# Substitutions in a minibinder against a plant aminotransferase

An arginine on one strand of the target offers both charge pairing and hydrogen bonding, in a site otherwise rich in aromatic and aliphatic side chains. The target is a putative chloroplastic LL-diaminopimelate aminotransferase from Mesangiospermae, possibly a single domain of it, and the binder has 75 residues. All structures and effects below are computed by a prediction model, not measured, and real binding may differ.

Target sequence: MEDVVSFYQENTKILVHTFSSFGFNVYGGRNAPYVWVHFPVRSSWDVFAEILEKTHLVTTPGSGFCSEGEGFIRVSAFSHWENVLKASRRLKTLFK

Starting binder: GSEDVEVHVEVIDEDDDEVILQVNYEDKYGGRSQEFYIFKKISDILDFMKELNKKYISKILKKEAKEIKKEEKKR

Folding the sequences together gives this model.
Amino acid sequence: MEDVVSFYQENTKILVHTFSSFGFNVYGGRNAPYVWVHFPVRSSWDVFAEILEKTHLVTTPGSGFCSEGEGFIRVSAFSHWENVLKASRRLKTLFK
Amino acid sequence: GSEDVEVHVEVIDEDDDEVILQVNYEDKYGGRSQEFYIFKKISDILDFMKELNKKYISKILKKEAKEIKKEEKKR
């Protein structure tokens, strides 16, 4: 049971480090296994579509009050750690 | 019980002809359920996610967005 909490914390760290390594501003990830990533100048739906198509990672496009500039996505760490590592590798190919 | 659920989605399998999407629901009491959908192309998931977001953008997601905006301003 404690392993589930530990898994989500490690997954969150992997996702934070991955997106931060590309220079994006990353938010959240401390109180829940959700990470928000800011993509300046880009529509949340465009970022969602690109990440889905290129990495098969499904995110949630930011809507409502993120959205004067929109350009946030929410990334879930609710996944098996092997899938998070696979997503991290694919993201590094997409954004390097 | 509560109508507020967290929804998160992942691709769990894919080949040349289909993509299998798992939709996970979790309520505030820890109850969990799953649905599986089959799509012929990744691009078909875009339309599905648009419809899903219309139905399930929760007050929780909007609250999180407000908090992130506040945090962004502090940076």

Each design is compared with the parent sequence, the best one up to that point. Substitutions are always in the binder.

## 1. E14->K + I68->M

E14, on the first strand, hydrogen bonds to target H56 and pairs with target R90. I68, on the second helix, lies against target Y27, W36 and F72. The design is predicted to bind worse and has no reliable docked position. Lysine may be repelled by the arginine, or flexible methionine may fit the aromatic patch poorly.

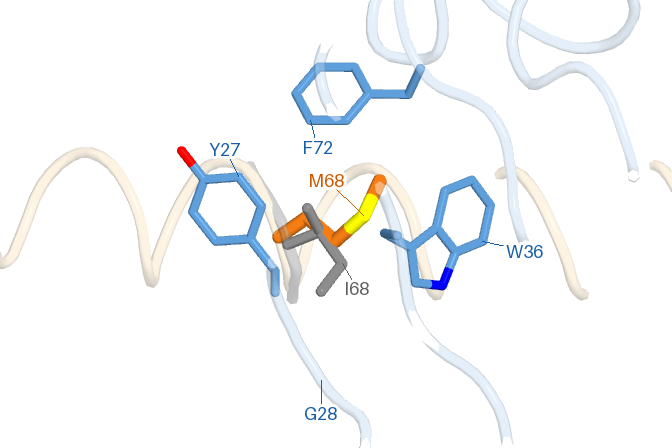
I68->M near target Y27, W36 and F72, with the old side chain gray, the new one orange and target residues blue. In every panel, a dashed line is a polar contact in that particular model; the description keeps to bonds found in a majority of the models.

## 2. L21->F + E71->R

L21, on the second strand, only grazes target V58, while E71, on the second helix, rests on target Y27. Predicted affinity decreases, and the model cannot place the binder with confidence. One possible cause is the new positive charge near target R30, though the larger phenylalanine may also contribute.

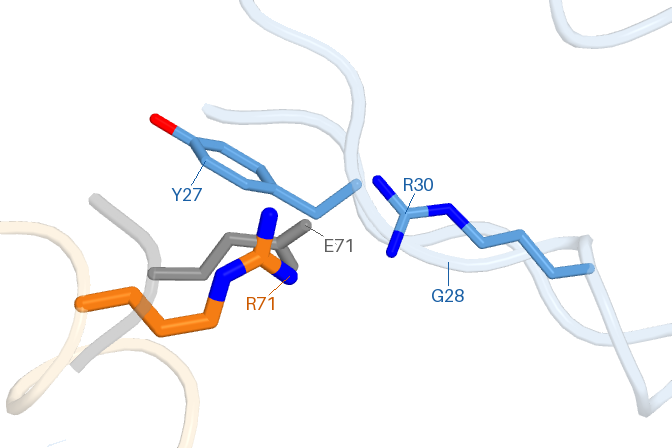
E71->R beside target Y27, G28 and R30.

## 3. E64->D + E71->N

Both glutamates are on the second helix: E64 touches target W36 and forms a salt bridge with target R74, and E71 meets target Y27. The pair is predicted to weaken binding. The pose is too uncertain to read, but the shorter side chains may fall short of their partners.

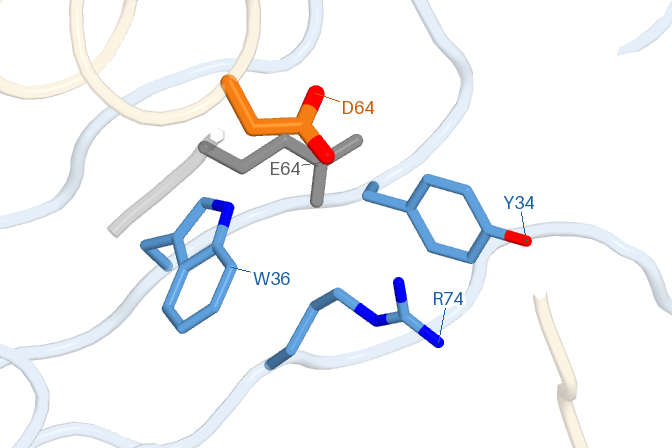
E64->D with target Y34, W36 and R74.

## 4. V9->F + E26->V

On the first strand V9 contacts target V58, and on the second E26 brushes target F78. Predicted affinity is essentially unchanged, and the parent sequence stays. F9 still meets target V58, and V26 makes no lasting contact. Binder L46 gains target W45 while binder E6 loses its salt bridge, so gains and losses may cancel.

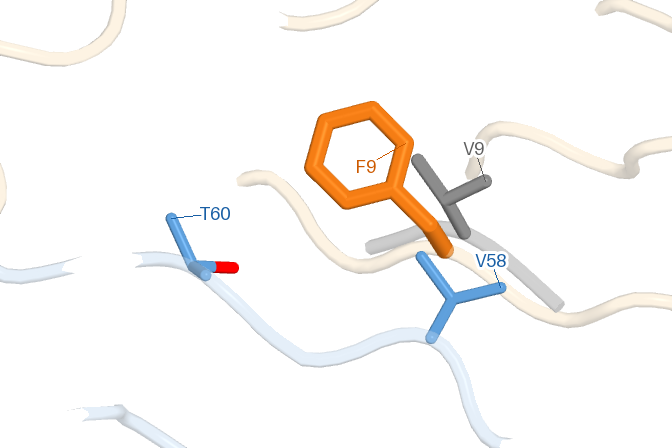
V9->F next to target V58 and T60.

## 5. E6->D

E6, early in the first strand, forms a salt bridge with target R74. The design is predicted to bind better and becomes the parent sequence. D6 keeps the same bridge, so the contacts alone do not explain the gain. A shorter acid may give up less freedom of movement when it pairs.

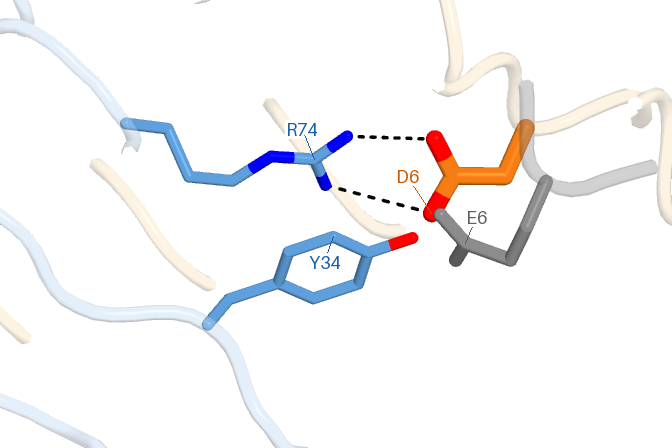
E6->D alongside target Y34 and R74.

## 6. E14->N + L46->A

E14 engages target H56 and R90, and L46, on the first helix, covers target F48, A49, L52 and E53. Predicted affinity decreases. N14 hydrogen bonds to target H56 but cannot form the salt bridge, and A46 hardly reaches the target helix. Binder V11 gains target V58, but binder D6 loses target R74. Lost charge pairing and lost nonpolar coverage are both plausible causes.

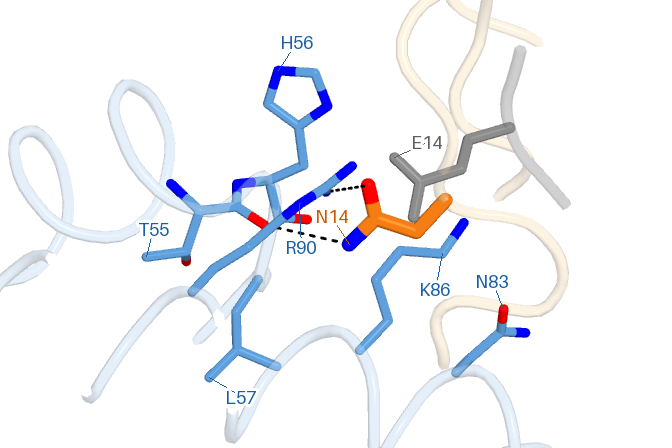
E14->N near target H56, N83 and R90, with the old binder laid onto the new pose.

## 7. H8->F

H8, on the first strand, lies against target Y34 and F78. Predicted binding stays about level, so the substitution is not retained. F8 has the same partners, suggesting that either ring serves and that the polar atoms of histidine add little.

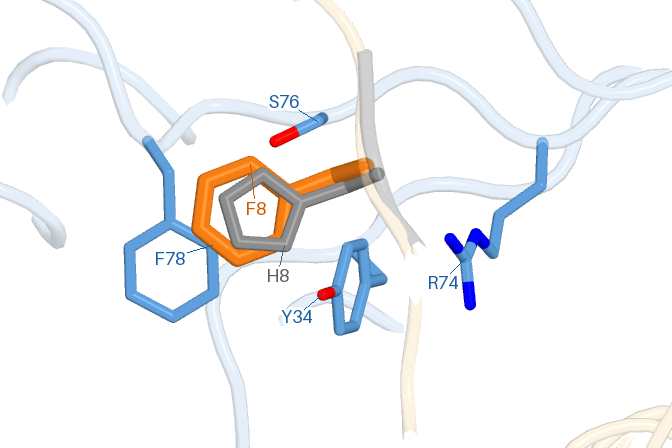
H8->F among target Y34, R74, S76 and F78.

## 8. D6->E + I45->V

D6 pairs with target R74, and I45, on the first helix, touches target L52. The design is predicted to bind worse. E6 keeps the bridge and adds a hydrogen bond to target Y34, and V45 still meets target L52, but binder V7 loses its backbone hydrogen bond to target R74. This agrees with the preference for aspartate in design 5, although the smaller valine may share responsibility.

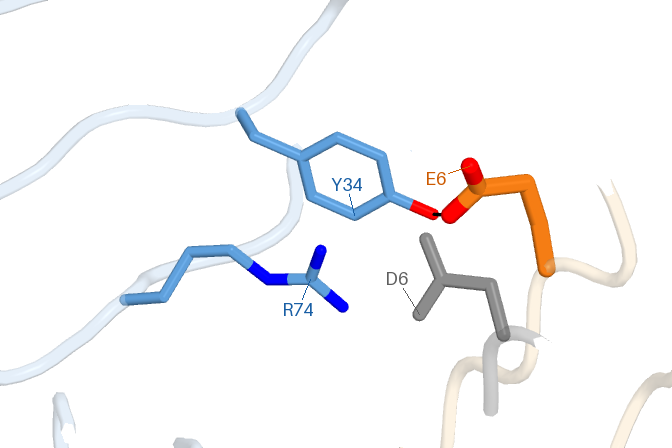
D6->E beside target Y34 and R74.

## 9. I42->L + I68->P

I42, on the first helix, contacts target L52, E53 and H56, while I68 sits on target Y27, W36 and F72. Predicted affinity decreases sharply, and no dependable pose emerges. Proline lacks the backbone amide hydrogen that a helix needs, making it the likelier cause, but the leucine is not tested alone.

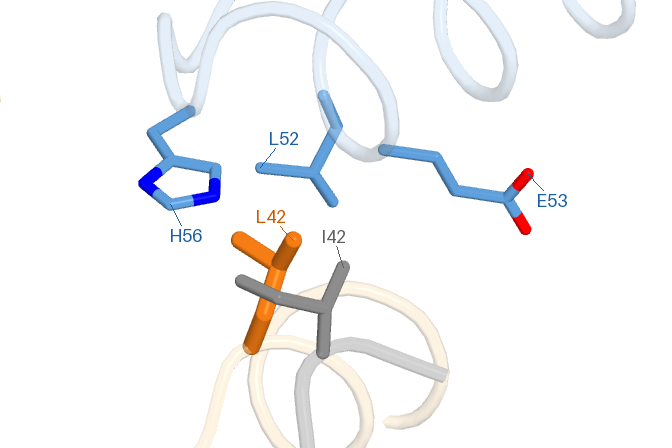
I42->L facing target L52, E53 and H56.

## 10. L46->Y + A65->L

L46 lies across target F48, A49, L52 and E53, and A65, on the second helix, touches target W36. Together the substitutions are predicted to strengthen binding, and both are carried forward. Y46 meets target W45, F48 and A49, while L65 extends to target G69 and F72 as well as W36. Binder H8 and M49 also gain target S76 and W45, respectively. The larger side chains probably bury more aromatic surface, though their shares cannot be separated.

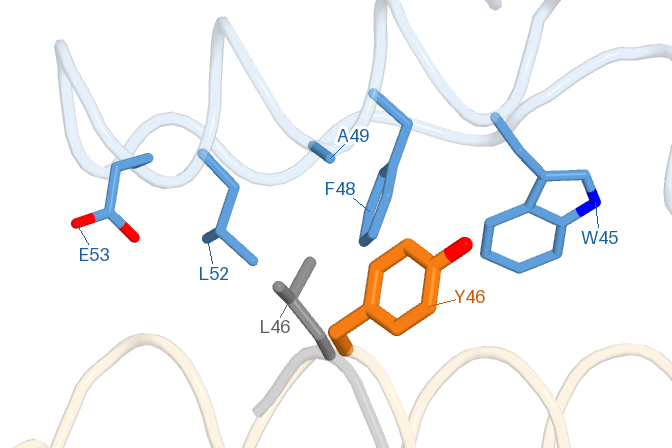
L46->Y against target W45, F48, A49, L52 and E53.

## 11. K50->R + I57->P

K50, on the first helix, rests on target W45, and I57, in the loop between the helices, contacts target F65. Predicted affinity increases, making this the new parent sequence. R50 stays on the tryptophan, whereas P57 largely withdraws from the phenylalanine. Binder L61 gains target T60 and binder L65 gains target C66, while binder H8 loses a hydrogen bond to target Y34. Proline may stiffen the loop and help seat the second helix.

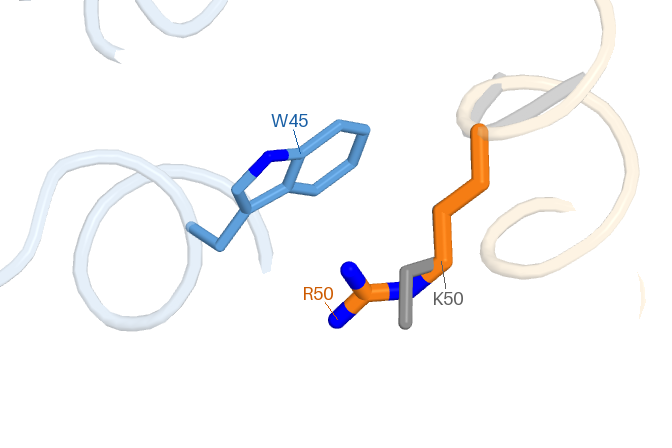
K50->R over target W45.

## 12. E10->K + V11->Q

On the first strand, E10 hydrogen bonds to target S79, and V11 lightly touches target H56 and V58. The design is predicted to bind much worse. K10 moves onto target F78, and Q11 hydrogen bonds to the backbone of target H56 and V58. Despite new contacts elsewhere, binder D6 and V7 lose target R74 and binder H8 loses target F78, suggesting that the strand is pulled out of position.

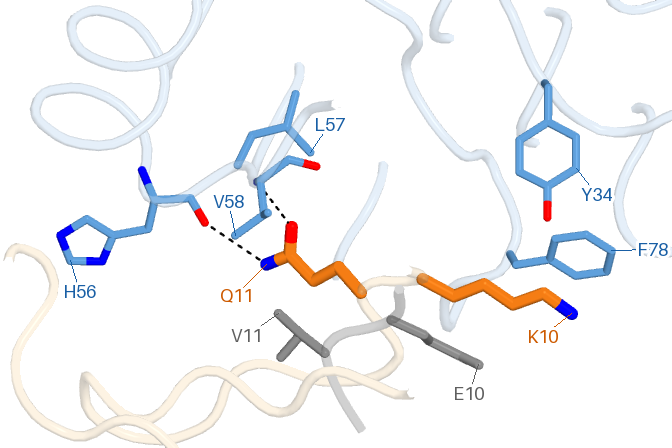
E10->K + V11->Q near target H56, V58 and F78, with the old binder laid onto the new pose.

## 13. V7->A + R32->E

V7 hydrogen bonds through its backbone to target R74, and R32, on the third strand, skims target V4. There is no appreciable change in predicted affinity, and neither substitution is kept. A7 preserves the hydrogen bond, which needs no particular side chain, and E32 has no persistent target contact.

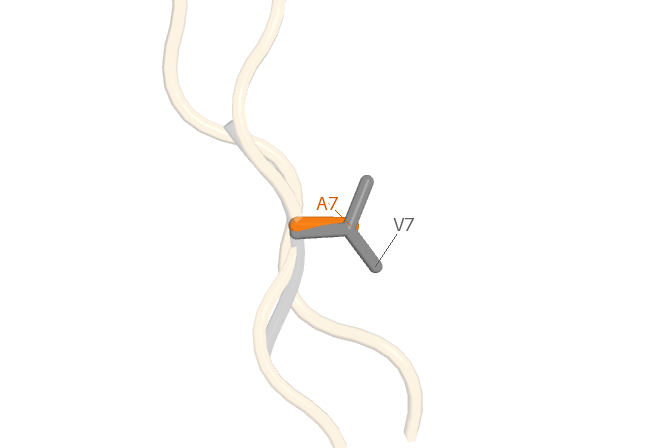
V7->A, with no target residue close enough to be drawn.

## 14. E10->A + E71->D

E10 hydrogen bonds to target S79, while E71 lies on target Y27 and pairs with target R30. A large decrease in predicted affinity follows. A10 touches target F78 but has no hydrogen-bonding side chain, and D71 loses both partners. Binder V7 also loses its backbone bond to target R74. New hydrogen bonds from binder H8 and E72 do not compensate, so glutamate's reach may matter at either position.

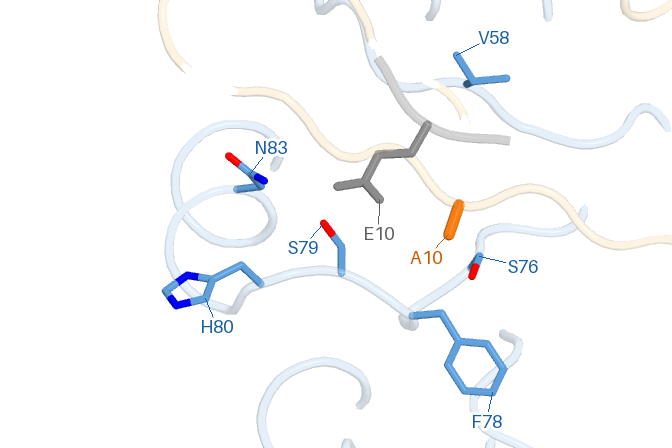
E10->A near target F78, S79 and N83.

## 15. D15->T + V19->F

Neither D15, in a loop, nor V19, on the second strand, makes steady contact with the target. The design is predicted to bind better, and both substitutions enter the parent sequence. T15 remains unengaged, while F19 reaches target H56, which binder I42 now releases. The ring contact is a plausible source of the gain, but an indirect effect of threonine is not excluded.

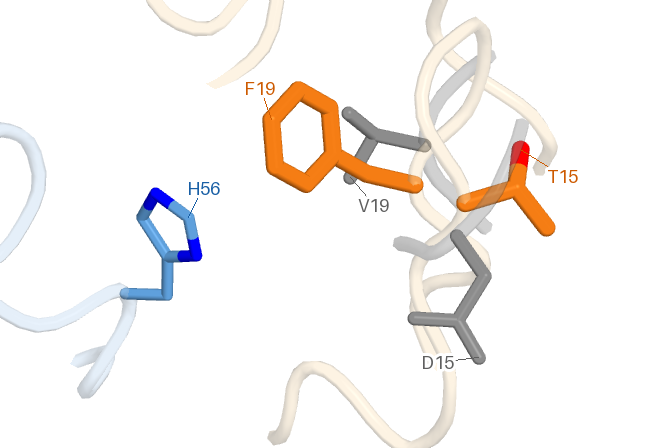
D15->T + V19->F with target H56.

## 16. E10->D + L61->G

E10 now touches target S79 and hydrogen bonds to target N83. L61, on the second helix, sits among target W36, T60, F65 and R74. The changes are predicted to weaken binding. D10 bonds to target S79 instead, G61 leaves the pocket nearly empty, and binder E71 and R75 come off target Y27. Glycine probably costs both packing and helix stability, though the shorter acid may contribute.

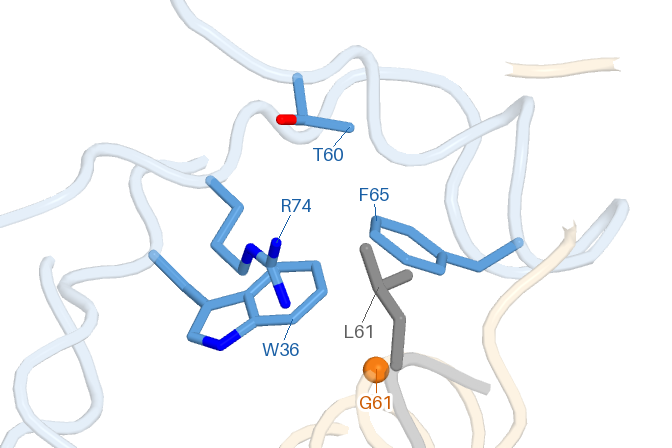
L61->G amid target W36, T60, F65 and R74.

## 17. D6->G + L61->F

D6 and L61 both meet target R74, and L61 also contacts target W36, T60 and F65. Predicted affinity falls steeply. G6 loses contact with the target, while F61 trades target T60 for Y34 and keeps its other partners. The missing salt bridge is a likely cause, but the larger ring may also fit poorly.

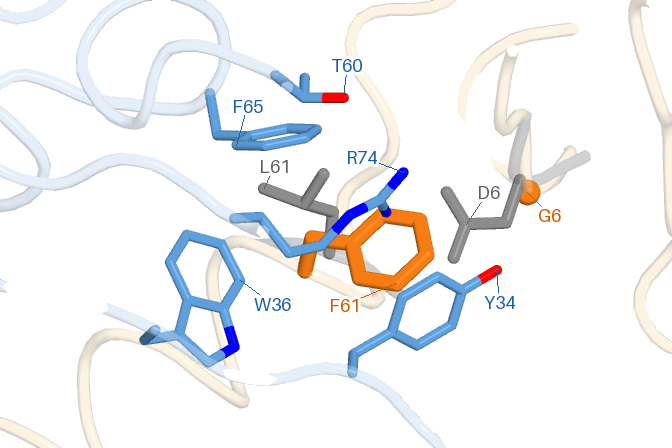
D6->G + L61->F around target Y34, W36, T60, F65 and R74.

## 18. R50->K

R50 lies on target W45. Predicted binding is about the same, and the parent sequence keeps arginine. K50 makes the same contact, so either long, positive side chain appears to suit the tryptophan. This suggests that the gain in design 11 owes more to I57->P.

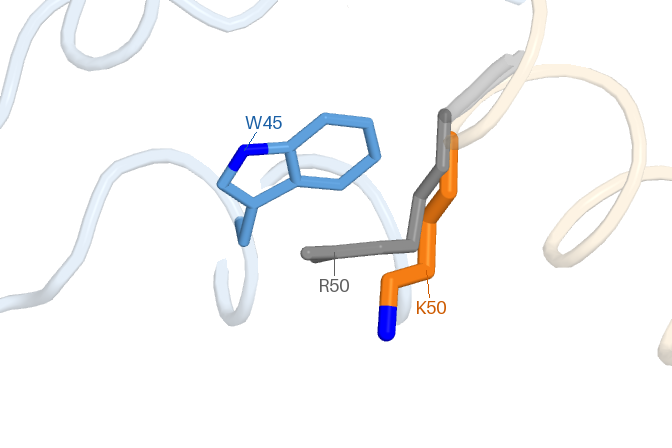
R50->K against target W45.

## Best design and target preferences

Design 15 is the best overall, carrying E6->D + D15->T + V19->F + L46->Y + K50->R + I57->P + A65->L. It is predicted to bind far better than the starting binder, with a confidently modelled interface.

Final binder: GSEDVDVHVEVIDETDDEFILQVNYEDKYGGRSQEFYIFKKISDIYDFMRELNKKYPSKILKKELKEIKKEEKKR

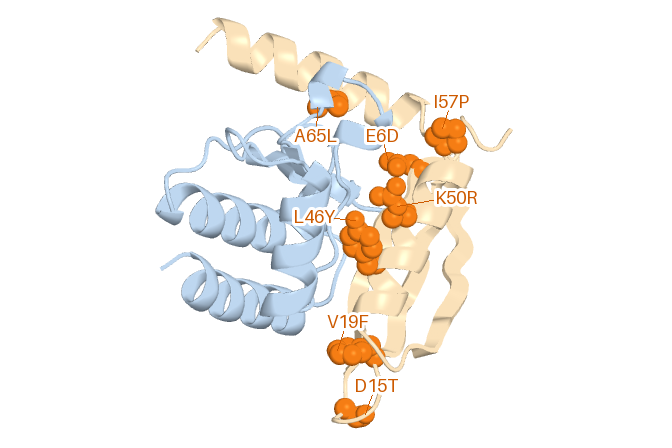
The final complex, with the target pale blue, the binder pale orange and side chains that differ from the start as orange spheres.

The predictions favor acids facing the target's arginines: binder D6 and E64 at R74, E14 at R90 and E71 at R30. Aspartate is preferred at position 6, whereas every design that replaces E10, E14, E64 or E71 is predicted to bind worse, always alongside a second substitution. Binder E10 supplies a hydrogen bond near target S79 and N83, and the backbone of V7 ties the strand to target R74.

The nonpolar surfaces appear to want substantial side chains. Binder I42, I45, Y46 and M49 cover the target helix bearing W45, F48 and L52, while binder L61, L65 and I68 cover the patch around target W36 and F72. Binder F19 adds a ring at target H56. Position 8 accepts histidine or phenylalanine, and position 50 lysine or arginine.

Proline appears welcome in the loop at binder position 57. The predictions argue against proline or glycine in the second helix, shrinking the nonpolar contacts, and removing or reversing the interface's negative charges.